# Fitting a minibinder to the strands and loops of a bacterial lectin

How does a helical protein grip a surface that offers little charge and few large side chains? This site on a bacterial lectin is rich in glycine, threonine, alanine and proline, with a tyrosine ring among them. A binder has to work with small nonpolar patches and exposed backbone.

Target sequence: MCSATLQAGQSLGAGQTLTNCKGNVTLAMQGDGNLVVYGPPGALWSSNTAGTPANVAVMQGDGNFVLYSGSTPYWSSNTAGYSGAYLVVQDDGNVVIYAGSTAVWSTGTCCY

Starting minibinder, 69 residues: NNNFNQAGYSEEELKRIMKEGGVSPEEFERLVKKGRAALIEELFRLAFYTKSPSLKERLMAAARALAAQ

Modelled complex:
């Protein structure tokens, strides 16, 4: 089964990606510090952290999705408090953090 | 910087893979001149459109390798 989710406690290190089951939208944690959503037109969204030391994107157990270098954060979804939240790269092209069935954050990168 | 060796690819190797994906050698040179970010973007884009599973895998692998640097 295709896995297009990042569960609480999981992360993407530099060069790792998460691609929707449709295969046309990819969330990429890059070695340049940027977190980017790529789709059919090209780059759709970024954390705007290129050039920072960030090298890992962590879906935390507290519900926040955070880019780090070591213990230093460089970007977050600002969703702390939604314990157990998880991230989905959807077939419609949106990248969404859910708490249960409730969308609490998204990149707004619909629709493809 | 256009040195792709740290990602495990020569420039000629990338040019060949992208040509199979439909990017002419001339367009490849323009992408290289624009920089590594433009090349990564195009590699993912080609992978999304490509019907061949083996070429898609090769394009994705190249994109991820360059993105890791």
């Amino acid at each position: 089964m295709c896995s297009a989710t990042l569960q609480a406690g999981q992360s993407l290190g530099a060069g790792q990606t998460l691609t929707n089951c449709k295969g046309n939208v990819t969330l990429a944690m890059q070695g340049d510090g940027n977190l980017v959503v790529y789709g059919p037109p090209g780059a759709l969204w970024s954390s705007n952290t290129a050039g920072t030391p960030a090298n890992v994107a962590v879906m935390q157990g507290d519900g926040n999705f955070v880019l780090y270098s070591g213990s230093t954060p460089y970007w977050s979804s600002n969703t702390a408090g939604y314990s157990g939240a998880y991230l989905v790269v959807q077939d419609d092209g949106n990248v969404v953090i859910y708490a249960g069935s409730t969308a609490v954050w998204s990149t707004g990168t619909c629709c493809y | 910087n256009n040195n792709f060796n740290q990602a495990g690819y020569s420039e000629e190797e990338l040019k060949r893979i992208m040509k199979e994906g439909g990017v002419s050698p001339e367009e490849f040179e323009r992408l290289v001149k624009k920089g590594r970010a433009a090349l990564i973007e195009e590699l993912f884009r080609l992978a999304f459109y490509t019907k061949s599973p083996s070429l898609k895998e090769r394009l994705m692998a190249a994109a991820r390798a360059l993105a890791a640097q």

Every structure and binding outcome described here comes from computational prediction, with nothing measured.

At the start, binder helix 3 places Ile40, Glu41, Phe44 and Phe48 around target Tyr38, while binder Tyr49 rests on target Pro40. From helix 4, Arg64 meets target Thr17, and Ala67 makes a backbone-to-backbone hydrogen bond with target Gly31. Each design edits the best design so far and is compared with it, and only improvements are carried forward.

## The C-terminus and the face of helix 3

The first design, Q69I, ranks far higher and becomes the best design so far. The binder's terminal residue only grazes target Gly31 and Asp32, whether it is a polar glutamine or a nonpolar isoleucine. Binder Phe44 gains contact with target Ala28, which suggests a small change in seating, but the local contacts do not explain so large a gain.

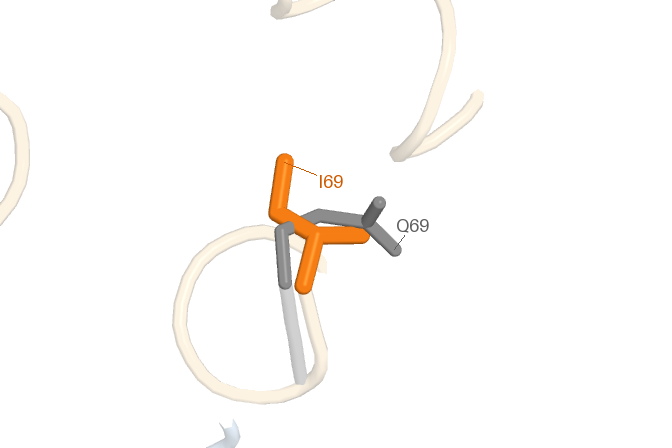
Q69I, with the old side chain gray and the new one orange; target residues, blue in close-ups, are too distant to be drawn here. Only one of the repeated predictions is pictured each time, with dashes for its possible hydrogen bonds; the discussion ignores those that don't recur across predictions.

E41I/F44L/I69Y is strongly disfavored by the calculation, and no reliable complex emerges. Binder Glu41 lies against target Tyr38 and Gly42 and hydrogen bonds to the backbone of target Ala43, which an isoleucine side chain cannot do. Leucine replaces the ring covering target Thr26, Ala28 and Tyr38, and tyrosine enlarges the terminus. Any of these could contribute.

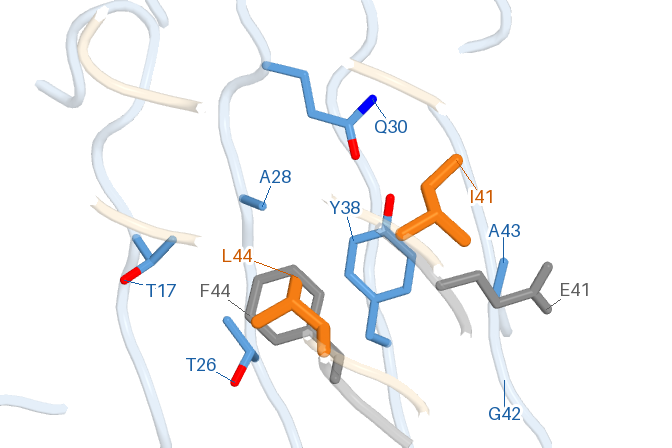
E41I and F44L near target Thr26, Ala28, Tyr38, Gly42 and Ala43.

With F48M, the design is far less likely to bind, by the model. Binder Phe48 spans target Asn24, Val25, Thr26, Tyr38 and Gly39, whereas the methionine version has no dependable placement. Both residues are nonpolar, so in this sequence the difference may lie in shape or flexibility.

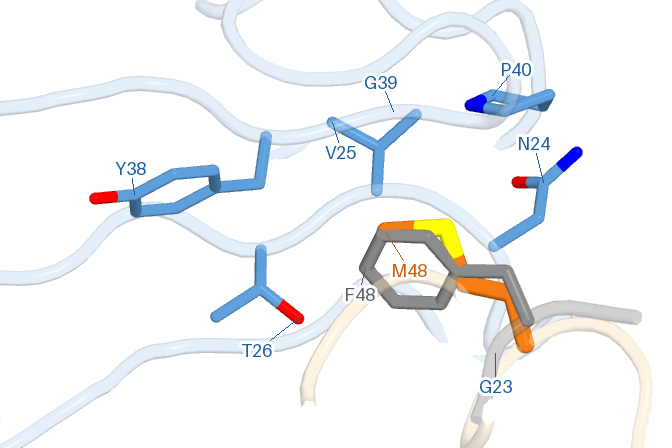
F48M beside target Asn24, Val25, Thr26, Tyr38 and Gly39.

A68T ranks lower. At the end of binder helix 4, alanine and threonine both brush target Ala14, Gly15 and Gly31. Threonine adds a hydroxyl and a branch, but the unchanged contacts leave the decline unexplained.

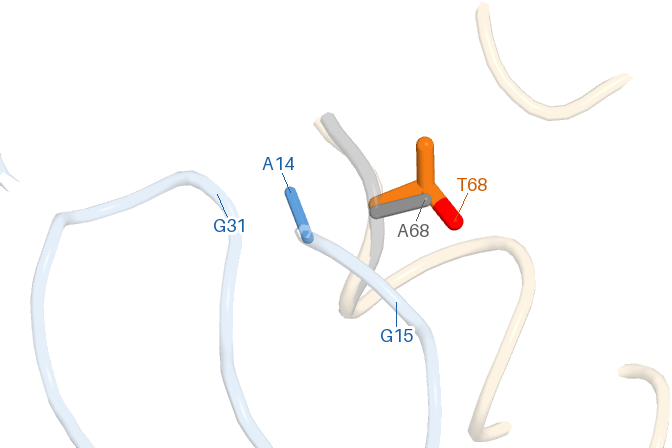
A68T with target Ala14, Gly15 and Gly31.

Predicted affinity is much lower for F44Y. The edit adds only a hydroxyl to the binder ring lying on target Thr26, Ala28 and Tyr38, yet the bound arrangement becomes uncertain. The hydroxyl may lack room, or may give up water without finding a hydrogen-bond partner.

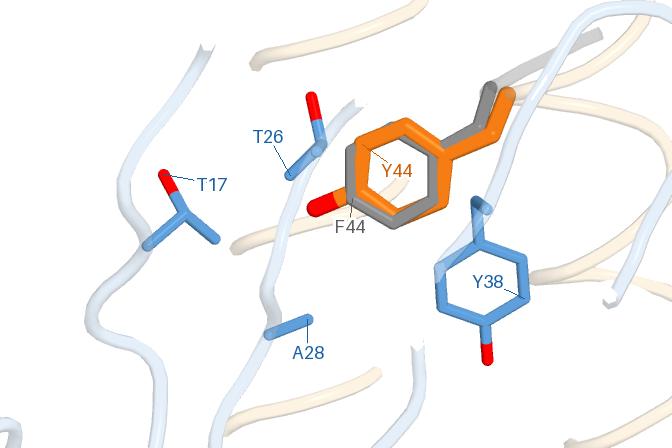
F44Y among target Thr17, Thr26, Ala28 and Tyr38.

## Helices 3 and 4 across the strands and loops

R45E/F48P/M60E underperforms badly in silico and yields no trustworthy complex. Binder Arg45 hydrogen bonds to the backbone of target Pro40 and leans on target Pro41 and Gly42, and glutamate reverses its charge. Proline removes the broad Phe48 surface and may distort helix 3, while Glu60 puts a charge where methionine skims target Thr19 and Thr26. These effects cannot be separated.

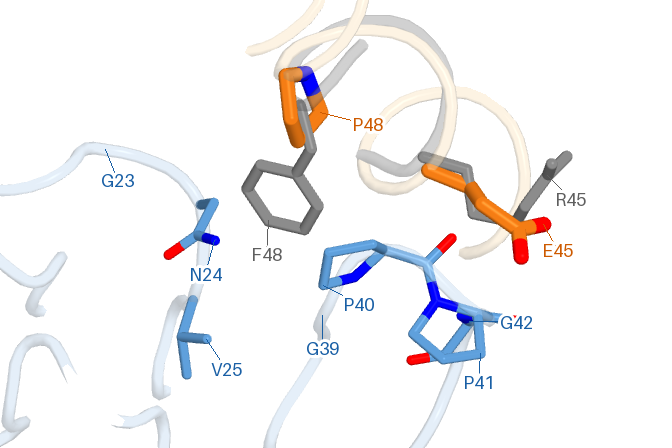
F48P and R45E, laid onto the earlier design's pose, near target Asn24, Val25, Pro40, Pro41 and Gly42.

I40L/E41Q/K56R ranks far lower. Binder Leu40 has only slight contact with target Tyr38, where isoleucine sits snugly. Gln41 stays against target Tyr38 and Gly42 but loses the hydrogen bond to target Ala43, and Arg56 loses lysine's bond to the backbone of target Gly23.

Binder Phe44 also leaves target Ala28, and Phe48 trades target Val25 and Thr26 for Gly23. A new salt bridge from binder Arg36 to target Asp32 evidently does not compensate. Chemically similar residues need not preserve an interface's geometry.

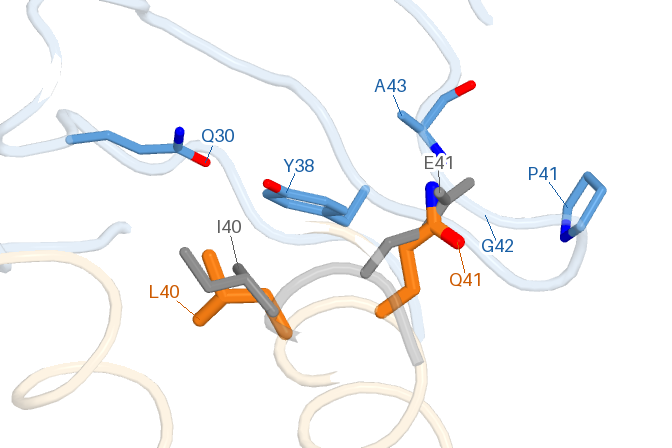
E41Q and I40L with target Gln30, Tyr38, Gly42 and Ala43.

The calculation heavily disfavors R45H/F48Q/A67I and cannot place it with confidence. Histidine shortens the reach toward target Pro40, and glutamine makes binder position 48 polar. Isoleucine may crowd the spot where binder Ala67 bonds to the backbone of target Gly31, though no single edit can be blamed.

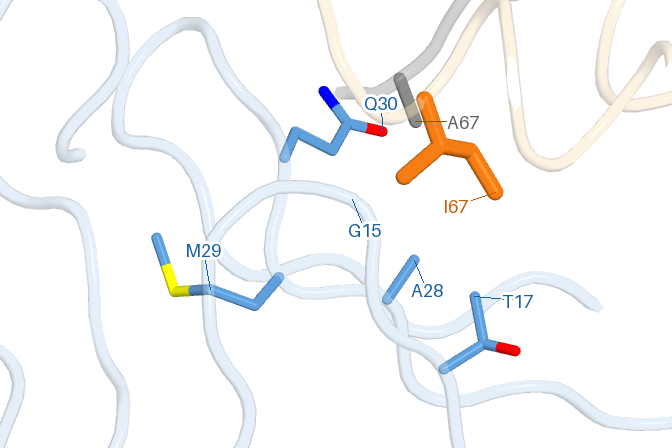
A67I near target Gly15, Thr17, Ala28, Met29 and Gln30.

F44I has far lower predicted affinity, with no settled binding mode. Isoleucine keeps the position nonpolar, but it is shorter and branches near the backbone. It probably cannot bridge target Thr26, Ala28 and Tyr38 as the flat ring does.

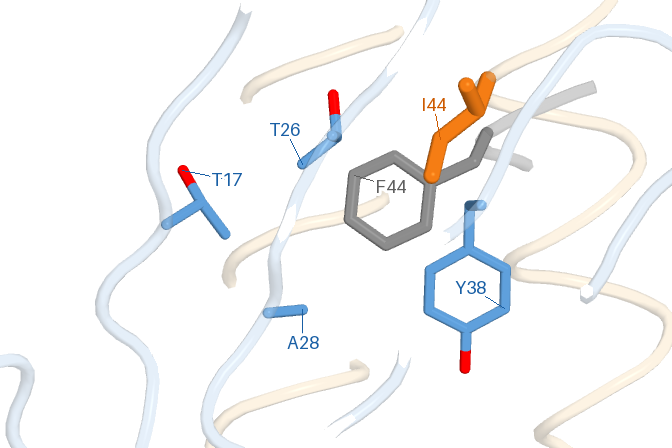
F44I facing target Thr17, Thr26, Ala28 and Tyr38.

By the model, I40F makes binding much less likely. Binder Ile40 rests against target Tyr38, and with phenylalanine no convincing complex forms. Aromatic rings can stack when geometry allows, but this one may be too bulky for the space.

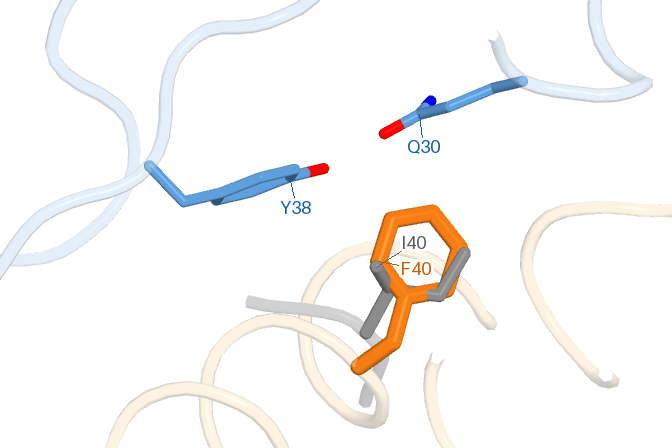
I40F beside target Gln30 and Tyr38.

M60H ranks much lower, and its placement is unreliable. Binder Met60, on helix 4, only skims target Thr19 and Thr26, so direct contacts explain little. A rigid, polar ring might disturb either the edge of the interface or the binder's own packing.

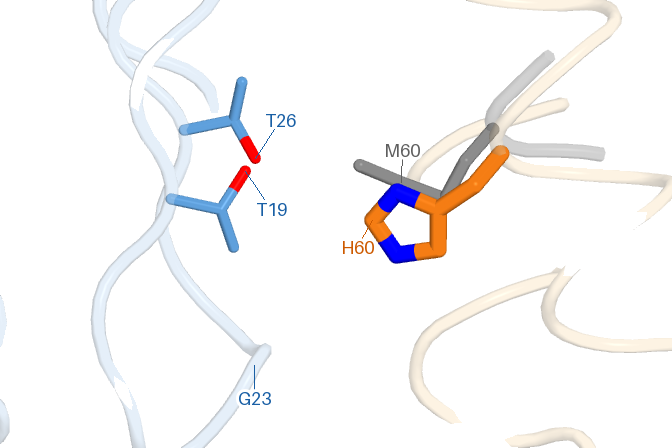
M60H with target Thr19, Gly23 and Thr26.

F44V underperforms by a wide margin in silico, again without a credible complex. Valine offers still less surface than isoleucine to target Thr26, Ala28 and Tyr38. Together with the tyrosine result, this suggests that binder position 44 needs a flat ring with a nonpolar tip.

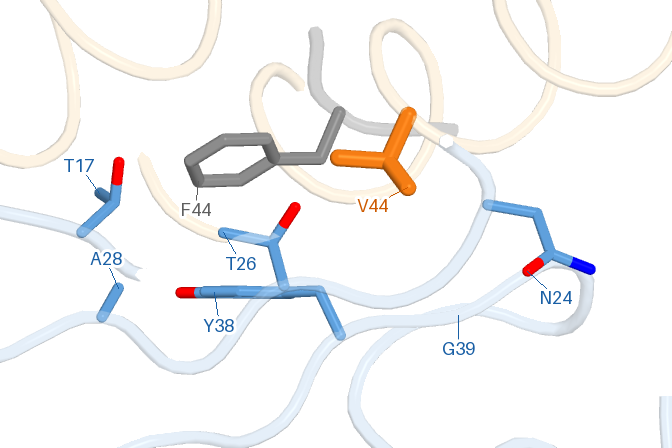
F44V near target Thr17, Thr26, Ala28 and Tyr38.

## The helix ends and the target's tyrosine patch

Y49K is favored by the calculation and joins Q69I in the best design so far. Binder Tyr49 rests on target Pro40, whereas lysine makes no lasting contact here. Binder Phe48 picks up target Gly23 and Pro40 and releases Thr26, while Phe44 loses target Ala28. The benefit may come from this repositioning, or from lysine suiting an exposed helix end.

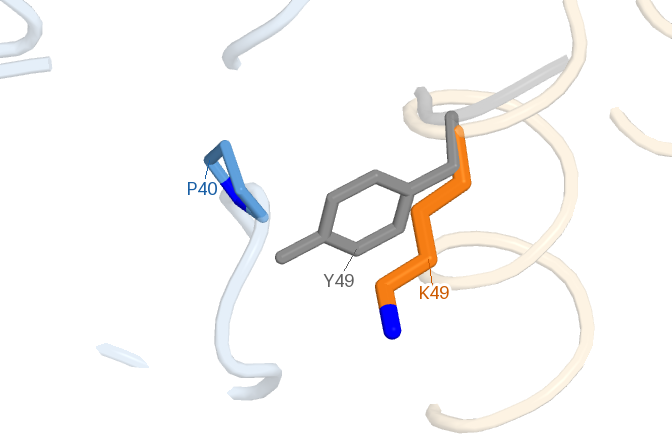
Y49K next to target Pro40.

Predicted affinity falls sharply with I69A. Binder Ile69 grazes target Gly31 and Asp32, and alanine keeps only the faint contact with Gly31. Once more, the terminus has a larger effect than its contacts explain.

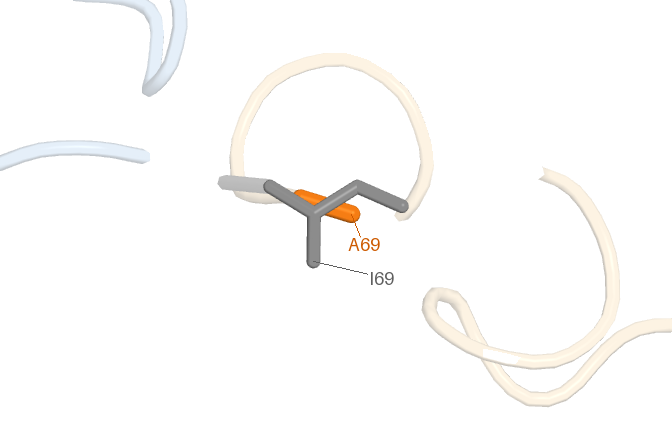
I69A, with no target residue near enough to be drawn.

Q6H/F48M/I69Q outperforms the best design so far in silico, and all three edits are carried forward. Binder Met48 covers target Asn24, Val25, Tyr38, Gly39 and Pro40 as phenylalanine does, but reaches Thr26 instead of Gly23. Binder loop position 6 has no persistent target contact before or after, and the restored Gln69 just brushes target Gly31.

Elsewhere, binder Phe44 gains target Thr17 and Ala28, and Lys56 settles against target Gly23, while Ile40 leaves target Tyr38 and Glu41 leaves target Gly42. F48M alone is strongly disfavored in the earlier sequence, so its effect appears to depend on other binder residues, perhaps the adjacent Lys49.

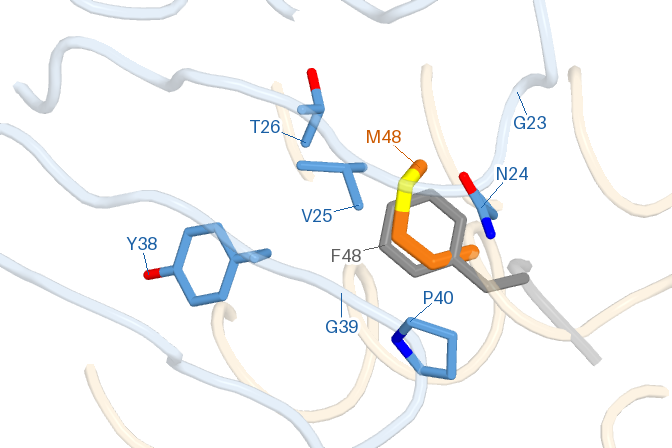
F48M among target Gly23, Asn24, Val25, Thr26, Tyr38, Gly39 and Pro40.

A68I ranks about the same, so alanine stays. Either side chain makes only glancing contact with target Ala14, Gly15 and Gly31. Since isoleucine is tolerated, size and branching alone are unlikely to explain the threonine result.

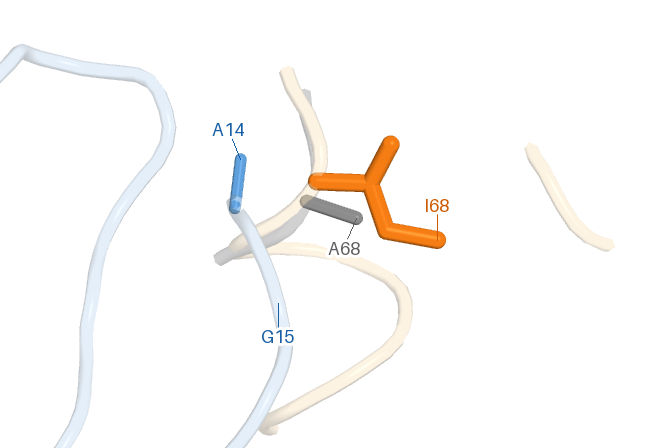
A68I beside target Ala14 and Gly15.

M48F lowers predicted affinity. Phenylalanine keeps methionine's target partners and adds Gly23, and binder Ile40 and Glu41 regain target Tyr38 and Gly42, respectively. However, binder Phe44 loses target Thr17 and Ala28, and Ala67 loses target Gln30. This reversal isolates a benefit of Met48 in this sequence, possibly because a flexible side chain lets the rest of the interface seat better.

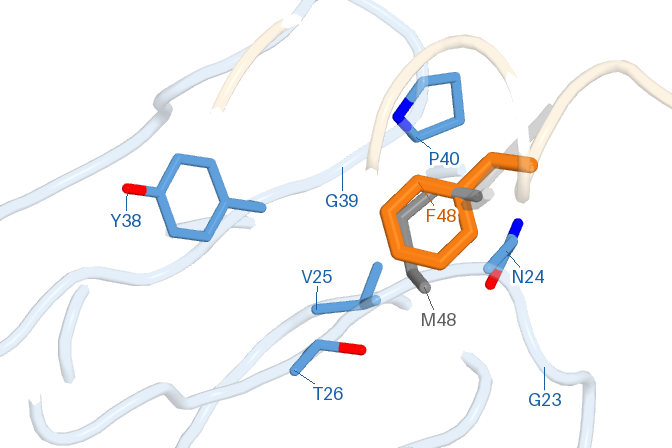
M48F against target Gly23, Asn24, Val25, Thr26, Tyr38, Gly39 and Pro40.

E41K is far less likely to bind, by the model. Binder Glu41 contacts target Tyr38 and Ala43 and hydrogen bonds to the latter's backbone, whereas lysine holds no stable contact. A carboxylate can accept a hydrogen bond from a backbone NH and lysine's ammonium group cannot, which plausibly contributes to the loss.

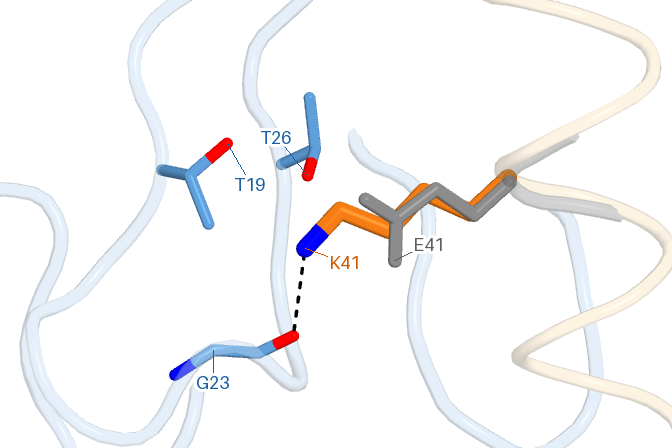
E41K, with the old binder laid onto the new pose and target Thr19, Gly23 and Thr26 drawn.

## The whole interface

The best design overall carries Q6H/F48M/Y49K relative to the start. It ranks far higher than the starting design, and its interface is predicted with confidence.

Final sequence: NNNFNHAGYSEEELKRIMKEGGVSPEEFERLVKKGRAALIEELFRLAMKTKSPSLKERLMAAARALAAQ

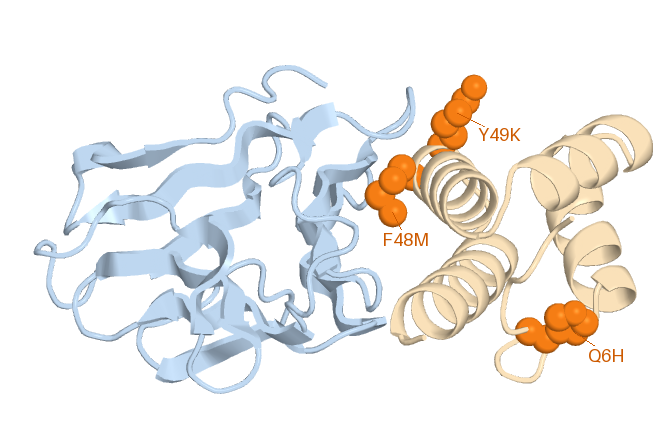
The final complex, with the target pale blue, the binder pale orange and the side chains changed by Q6H/F48M/Y49K as orange spheres.

The predictions favor a nonpolar center on binder helix 3. Position 44 calls for phenylalanine over target Thr17, Thr26, Ala28 and Tyr38. Position 48 calls for a large nonpolar side chain across target Asn24 to Thr26 and Tyr38 to Pro40. Methionine is preferred there alongside His6, Lys49 and Gln69, and phenylalanine alongside Gln6, Tyr49 and Ile69.

Around this center, the favored design hydrogen bonds to the target's backbone, from acidic Glu41 to target Ala43, from Lys56 to target Gly23, and from the backbone of small Ala67 to target Gly31. Long basic side chains line the rim, with Arg45 and Lys49 on the target's Pro40 to Gly42 loop and Arg64 bonded to target Thr17.

The predictions disfavor tyrosine or branched aliphatic residues at binder position 44, lysine at 41, phenylalanine at 40, histidine at 60, threonine at 68 and alanine at 69. The last three positions hardly meet the target, so light contact is a poor guide to which residues can be changed freely.